Mutating a minibinder against an ACT domain-containing protein

The target was an ACT domain-containing protein from Actinomycetes.

Target sequence: MTGDLVMAARNRVLGSRGPRESRYAQLPVLPIGSVSTRYYVSIHVADKPGVLSTVAAEFAKRDISIAEVRQEGVADEGGHPIGARIVVITHRATDAALSDTVAALADLDVVKRVASVLRLEGTAE

Starting binder sequence: QSAREIARELERDFRRALRRASRDEAFGVFLKFANLLMILIPPSDRNFVYRVQNEFMEILRRFLNQ

Computed backbone of the complex, before any changes:
Amino acid sequence: MTGDLVMAARNRVLGSRGPRESRYAQLPVLPIGSVSTRYYVSIHVADKPGVLSTVAAEFAKRDISIAEVRQEGVADEGGHPIGARIVVITHRATDAALSDTVAALADLDVVKRVASVLRLEGTAE
Amino acid sequence: QSAREIARELERDFRRALRRASRDEAFGVFLKFANLLMILIPPSDRNFVYRVQNEFMEILRRFLNQ
Repeated sequence: MTGDLVMAARNRVLGSRGPRESRYAQLPVLPIGSVSTRYYVSIHVADKPGVLSTVAAEFAKRDISIAEVRQEGVADEGGHPIGARIVVITHRATDAALSDTVAALADLDVVKRVASVLRLEGTAE
Repeated sequence: QSAREIARELERDFRRALRRASRDEAFGVFLKFANLLMILIPPSDRNFVYRVQNEFMEILRRFLNQ
């Protein structure tokens, strides 16, 4: 199994080009959401109790298992707290399920925006 | 009761709950305790809460790696 090599190369292509050409190159070559990869999802949210559970529920509704969550406070230029950033790393999920999840997250009152969505190839394979 | 003391008590309870949980239940246990940290520790200590939640996530990941 050479998943380590594939993951490193894939991630560089997705994020290494200057004007985010990897985002342009992510044309829907998928056979309609049947492709399964892990995902990195960065979400800016309100700084309130219950937000993490609310976010996690949207993934669970679409049968996406979460492998890891990281959180940090977000501050303005003066150091004043203005919210939080949640990073979710998933286990394998289809593009269709992940896309539906991101759309639902964007509609939540506690979610300010979904800041980035990246495919993570090669891990867990 | 200080934020540090609350976090230590919740960590002990979290670890105990994980030992009783199945693999399918473990992430839910984490979400419960992550929320308790937000509820029980004052908002003035929010950055500390986020650091402790990240520590609890690492505990969960180690548990799930069996």

All structures and binding effects described here were predicted by computation, and none was measured in an experiment.

1. The first mutant combined N54T and M57Y. In the starting binder, Asn54 hydrogen-bonded to the backbone of target Gln71, and Met57 lay against target Glu68 and Val69. Once both mutations were made, the binder was predicted to bind far more loosely. No reliable placement on the target emerged. A lost hydrogen bond or an ill-fitting ring could have been responsible, and the starting design remained the running best.

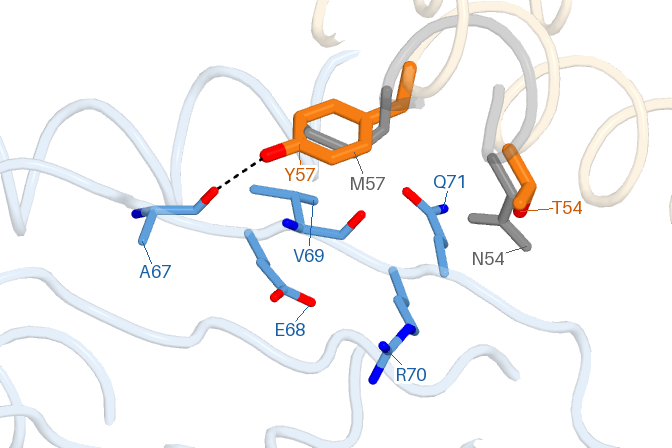
N54T and M57Y near target Glu68, Val69 and Gln71, with old side chains gray, new ones orange and target residues blue. Here and below, any dashes link polar atoms that lie close in one sampled model; the description keeps to bonds found in a majority of the models.

2. M38L replaced a methionine in the binder's second helix that rested on target Lys48 and Pro49. Modeling suggested that this greatly loosened binding relative to the running best. The binder's position became uncertain. Leucine is also hydrophobic, so the site probably depended on methionine's longer, unbranched shape.

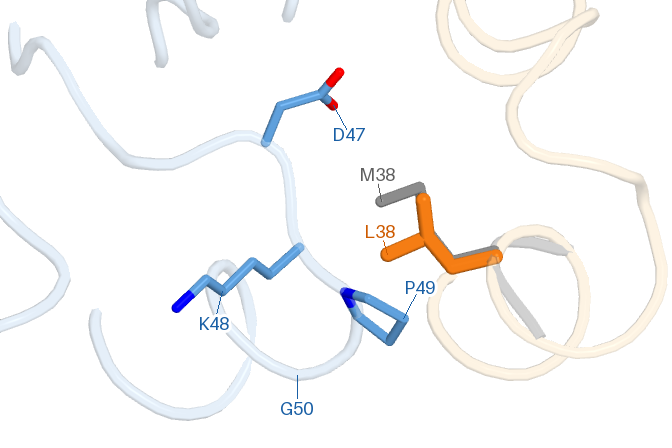
M38L overlaid on the earlier design's pose, beside target Lys48 and Pro49.

3. M57F changed only the methionine that touched target Glu68 and Val69. The predicted outcome was a loss of binding. Phe57 kept both contacts and reached target Ala67, while binder Phe27 left target Val69 and met Ala56. The rigid ring may have shifted the surrounding packing, so touching an extra residue did not mean fitting better.

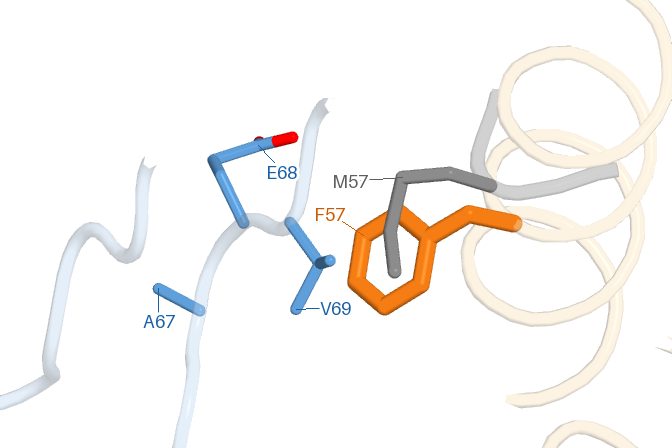
M57F beside target Ala67, Glu68 and Val69.

4. A3P and R62A altered the binder's first and third helices, at residues with no steady hold on the target. Following these mutations, the binder was predicted to bind more strongly, and it became the running best. Neither new residue made a lasting contact either, so the contacts did not explain the gain, and neither mutation could be credited alone.

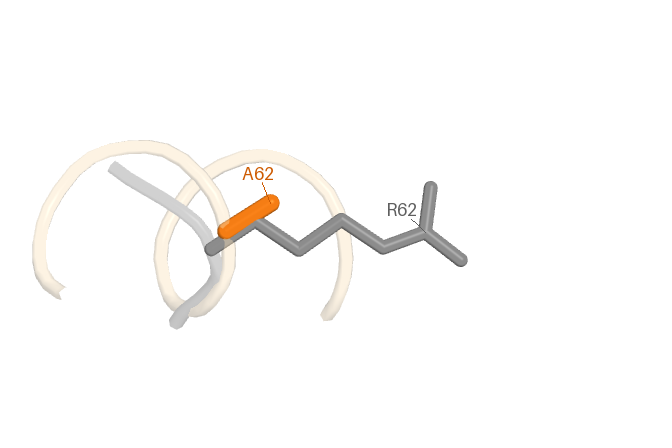
R62A, with no target residue near enough to be drawn.

5. N54G removed a side chain that, in the running best, lay against target Arg70 and hydrogen-bonded to the backbone of Gln71. With glycine in place, the binder was predicted to bind more loosely. Gly54 made no stable contact. Binder Tyr50 also lost its packing against target Ala84, as did binder Arg61 against target Glu68, although binder Phe30 reached target Val69. The asparagine probably helped seat the third helix, which glycine may also have made more flexible.

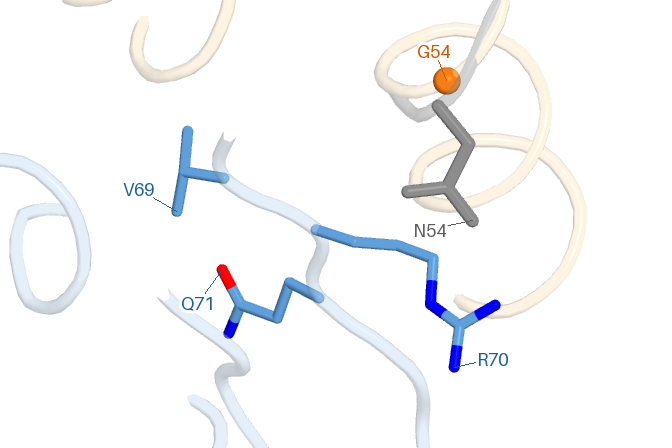
N54G beside target Val69, Arg70 and Gln71.

6. D24E lengthened a binder residue with no regular target partner, and F27L replaced a ring that covered target Ile66 and Val69. The modeled complex suggested looser binding than in the running best. Glu24 found no partner, and Leu27 retained Ile66 but lost Val69. Reduced hydrophobic coverage was the likelier cause, although the two mutations were not separated.

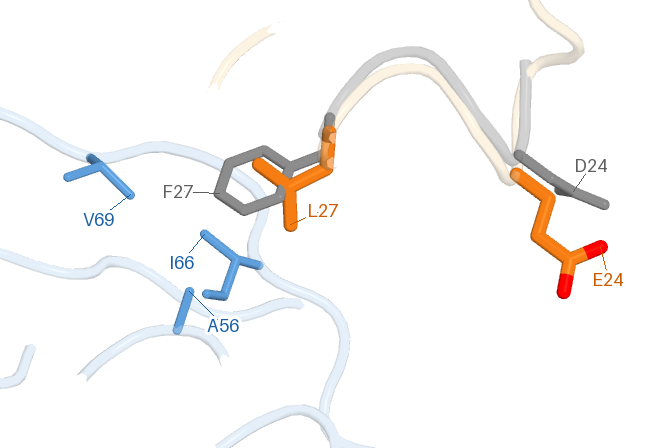
D24E and F27L, with target Ala56, Ile66 and Val69.

7. F27G stripped away the whole side chain that had spanned target Ile66 and Val69. The outcome was a large predicted loss of binding. The mutant had no dependable bound arrangement. Glycine presumably left the hydrophobic patch uncovered, and it may have weakened the second helix too.

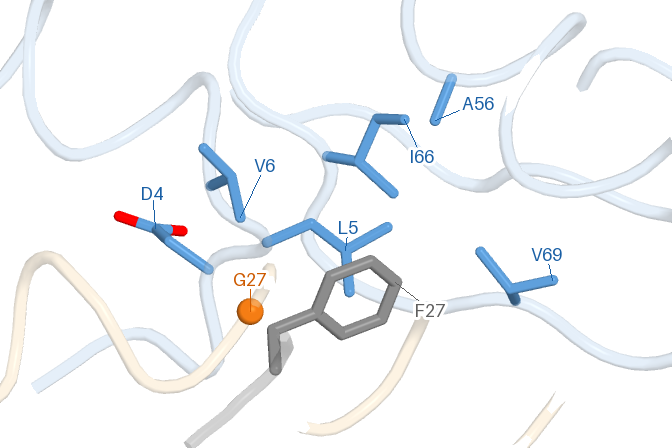
F27G, with target residues including Ala56, Ile66 and Val69.

8. R61K exchanged one positive residue for another where the binder's arginine touched target Glu68 and formed a salt bridge with it. Following R61K, the binder was predicted to bind more strongly, and the mutation joined A3P and R62A in the running best. Lys61 preserved both interactions, despite lying near the like charge of target Arg70. Elsewhere, binder Arg46 gained a hydrogen bond to the backbone of target Asp47. The shorter lysine may have let the helix settle more favorably.

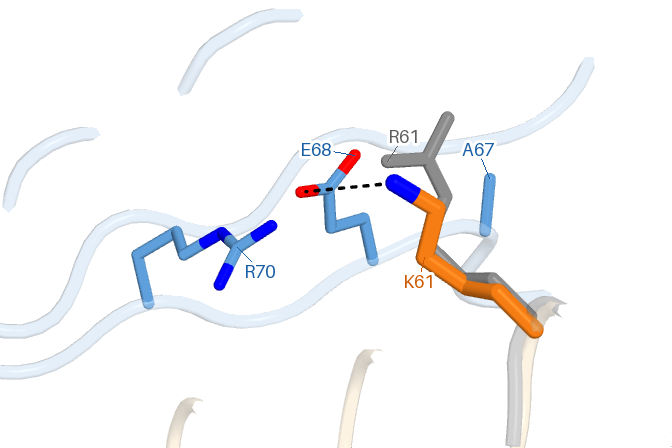
R61K beside target Ala67, Glu68 and Arg70.

9. L40N and N65A changed two binder residues that had no persistent target contacts. Once both were introduced, the binder was predicted to bind more tightly, and the pair was carried forward in the running best. Neither Asn40 nor Ala65 engaged the target steadily. An effect on the binder's own fold was possible, but the contacts offered no explanation.

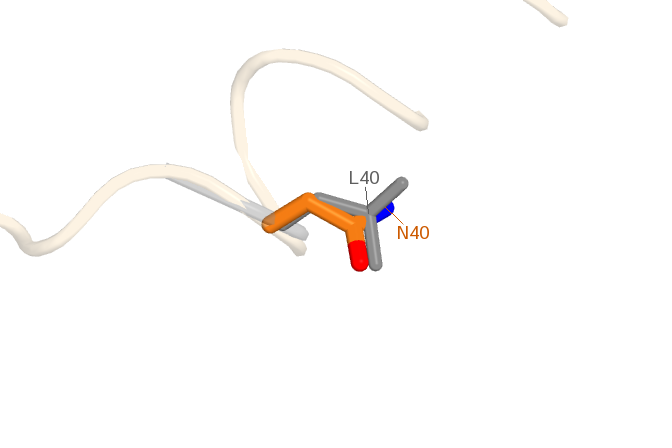
L40N, with no target residue close enough to appear.

10. N35V was paired with E58Y. Binder Asn35 had hydrogen-bonded to the backbone of target Gly50, while binder Glu58 formed a salt bridge with target Arg70 and sat near the like-charged Glu68. Modeling suggested that the pair loosened binding greatly compared with the running best. The complex could not be modeled with confidence. Valine's side chain cannot hydrogen-bond and tyrosine carries no charge, so either lost interaction might have mattered.

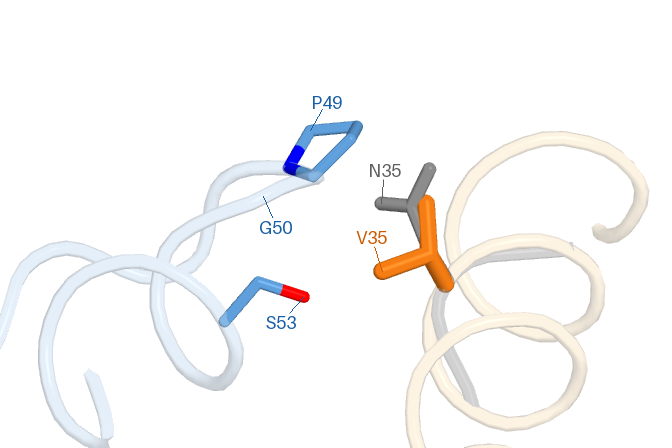
N35V overlaid on the earlier design's pose, near target Pro49, Gly50 and Ser53.

11. Y50K and N54E placed charges in the binder's third helix. Tyr50 had lain across target Gln71, Glu72, Gly73 and Ala84, and Asn54 had engaged target Arg70 and the Gln71 backbone. The computed outcome was a large loss of binding. No trustworthy binding mode was found. Lysine lacks the flat aromatic face and glutamate lacks the amide's hydrogen-bond donor, so both could have spoiled the fit along this target strand.

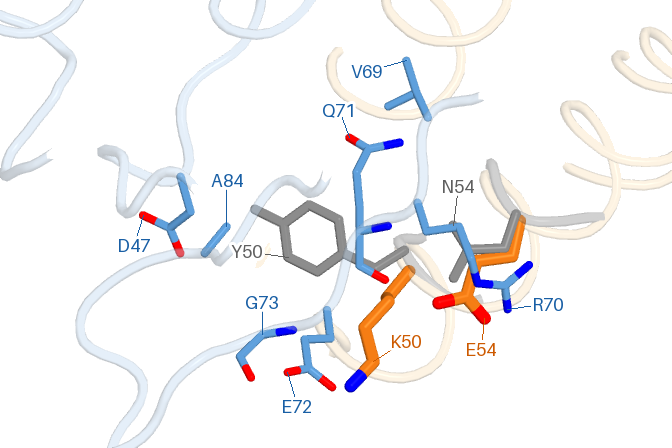
Y50K and N54E overlaid on the earlier design's pose, with target Arg70, Gln71, Glu72, Gly73 and Ala84.

12. F27D put aspartate where the binder's ring met target Ile66 and Val69. Following F27D, the binder was expected to bind much more weakly. Its placement was unresolved. A short, charged side chain is costly to remove from water and was probably a poor partner for these nonpolar residues.

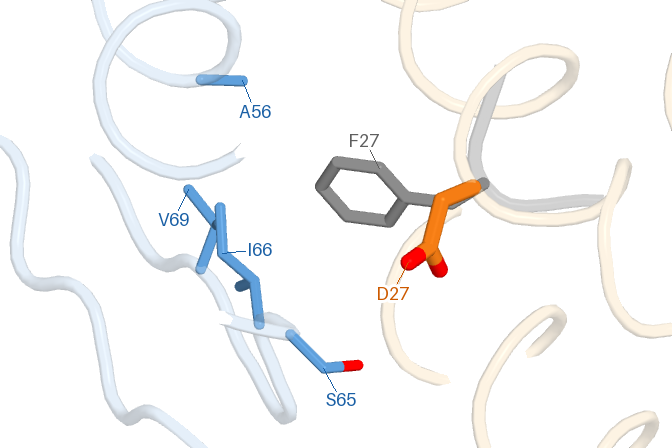
F27D near target Ala56, Ser65, Ile66 and Val69.

13. N35T and N54G replaced the binder asparagines that hydrogen-bonded to the target backbone at Gly50 and Gln71, respectively. With both in place, the binder was predicted to bind far more loosely. No convincing complex resulted. N54G alone had cost less, which suggested that N35T added to the damage, although that earlier mutant had been built on a different running best.

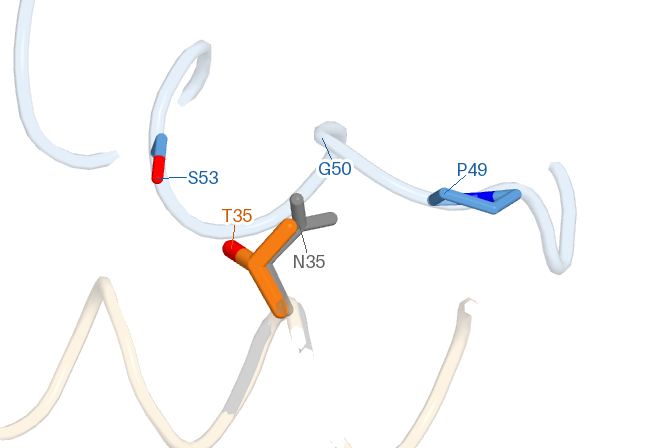
N35T overlaid on the earlier design's pose, near target Pro49, Gly50 and Ser53.

14. N35D changed the asparagine bonded to the backbone of target Gly50, and K61Q changed the lysine salt-bridged to target Glu68. The modeled complex suggested essentially unchanged binding, and the running best was retained. Asp35 still hydrogen-bonded to the Gly50 backbone. Gln61 stayed against Glu68 with a hydrogen bond in place of the salt bridge, and binder Glu58 no longer sat close to that target residue's negative charge. The substitute polar contacts may have sufficed, or opposing effects may have canceled.

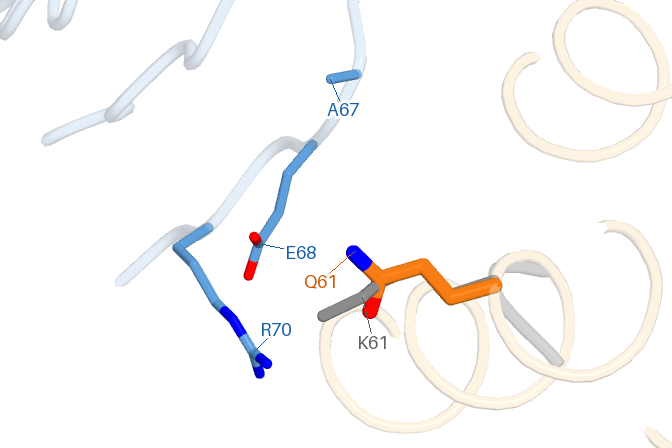
K61Q beside target Ala67, Glu68 and Arg70.

15. F27A shortened the side chain covering target Ile66 and Val69, while K61E reversed the charge paired with target Glu68. The predicted outcome was a steep loss of binding. The new contacts could not be assigned reliably. Alanine probably covered too little of the hydrophobic patch, and glutamate may have repelled Glu68, but their shares were unknown.

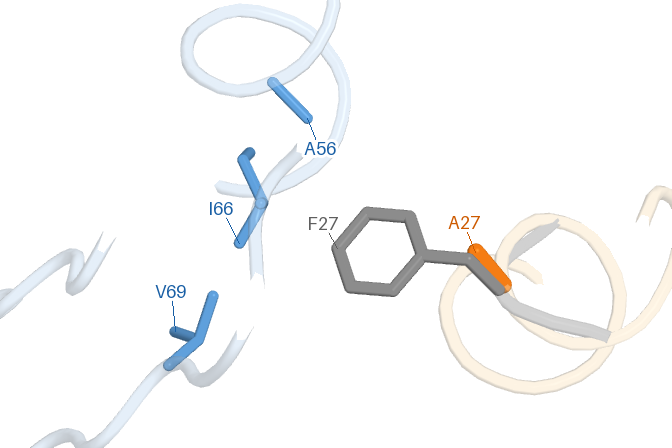
F27A overlaid on the earlier design's pose, with target Ala56, Ile66 and Val69.

16. Q53T and N54W altered neighboring binder amides. Gln53 had touched and hydrogen-bonded to target Gln71, while Asn54 bonded to that residue's backbone and leaned on target Arg70. Following these mutations, the binder was predicted to bind much more weakly. It had no well-defined position on the target. Threonine may have been too short, and tryptophan too bulky, to preserve the bonds around Gln71.

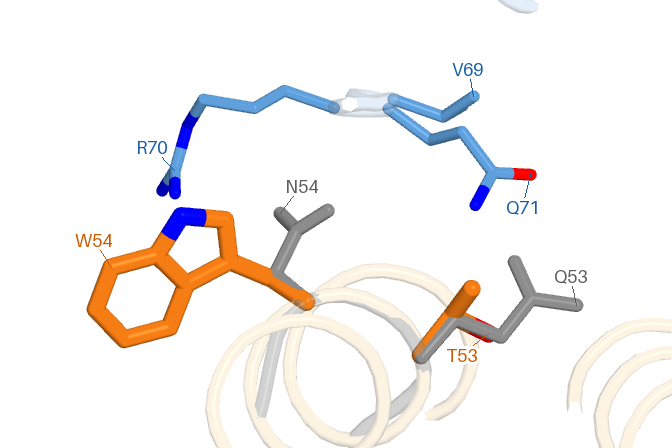
Q53T and N54W overlaid on the earlier design's pose, beside target Val69, Arg70 and Gln71.

17. N35L and M38L both faced a target loop, where binder Asn35 bonded to the Gly50 backbone and binder Met38 rested on Lys48 and Pro49. Once both leucines were introduced, predicted binding was far looser. The bound arrangement was left in doubt. M38L alone had already produced a large loss, so this mutant revealed little about N35L, even though leucine cannot make asparagine's hydrogen bond.

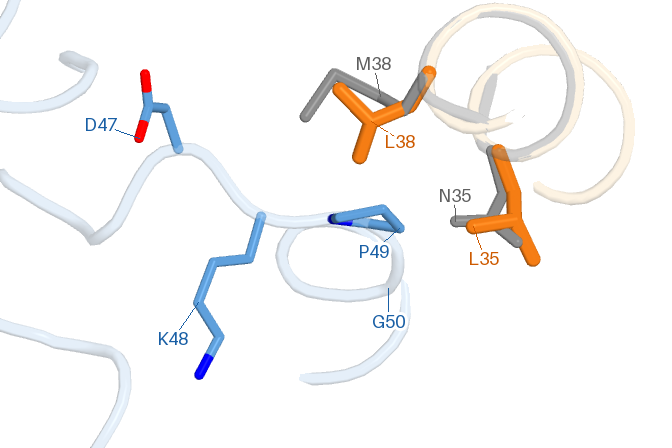
N35L and M38L overlaid on the earlier design's pose, beside target Lys48, Pro49 and Gly50.

18. L31H replaced a leucine nestled against target Leu52 and Ala56, and N54H replaced the asparagine at target Arg70 and Gln71. Modeling suggested that the pair sharply loosened binding versus the running best. No credible placement was obtained. Histidine may have been too polar for the first site, or the wrong shape for the backbone hydrogen bond at the second.

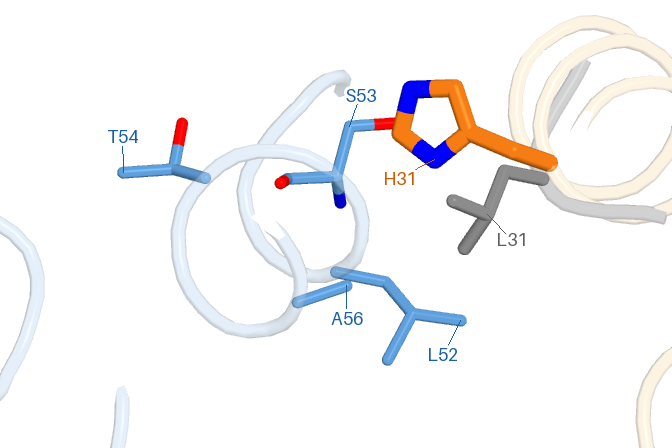
L31H overlaid on the earlier design's pose, near target Leu52, Ser53 and Ala56.

19. M57Y was combined with K61N. Binder Met57 had touched target Glu68 and Val69, and binder Lys61 had formed the salt bridge to Glu68. The computed outcome was a large loss of binding. The complex was too uncertain to show new contacts. Tyrosine was a plausible cause, since every mutant with a ring at position 57 had fared worse, but the short, neutral Asn61 could also have contributed.

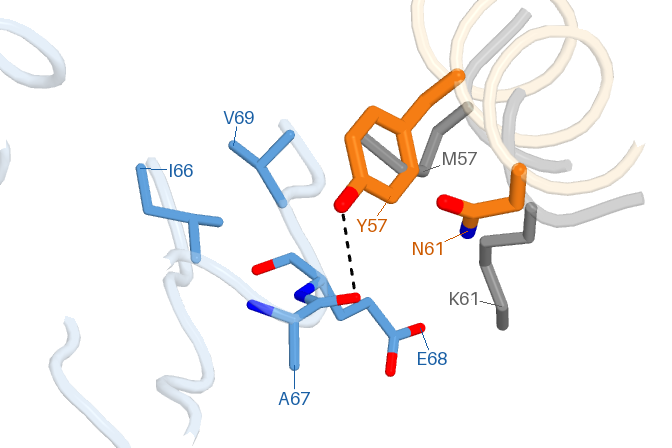
M57Y and K61N near target Ile66, Ala67, Glu68 and Val69.

The best design overall was mutant 9, which carried A3P, L40N, R61K, R62A and N65A. It was predicted to bind far better than the starting design, and its interface was modeled with confidence. Of its mutations, only R61K lay in steady contact with the target.

Final binder sequence: QSPREIARELERDFRRALRRASRDEAFGVFLKFANLLMINIPPSDRNFVYRVQNEFMEILKAFLAQ

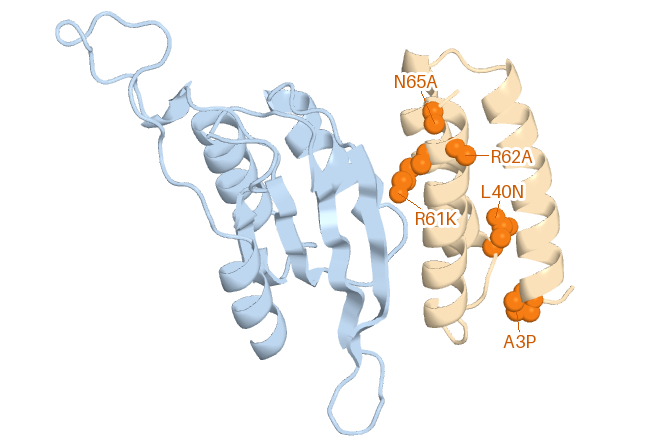
The whole final complex, with the target pale blue, the binder pale orange and the side chains that differ from the start as orange spheres.

Against this target, the predictions favored an interface carried by the binder's second and third helices. On the second, a large hydrophobic ring, Phe27, covered target Ile66 and Val69, while Phe30 and Leu31 supplied nonpolar packing around target Leu52. The target loop from Lys48 to Gly50 was met by the binder's flexible Met38, hydrophobic Ile39 and a small hydrogen-bonding residue at position 35, either asparagine or, alongside K61Q, aspartate.

On the third helix, the predictions favored aromatic Tyr50 along the target strand, the amides Gln53 and Asn54 at target Gln71, and unbranched Met57 over target Glu68 and Val69. Binder Arg46, Glu58 and Lys61 complemented the charges of target Asp47, Arg70 and Glu68, respectively, with lysine preferred to arginine at 61. The evidence was clearest at binder positions 27, 38, 54, 57 and 61, which were mutated singly, whereas 30, 39 and 46 were never varied. The predictions favored avoiding smaller or charged residues at 27, leucine at 38, loss of the asparagine at 54 and aromatic rings at 57.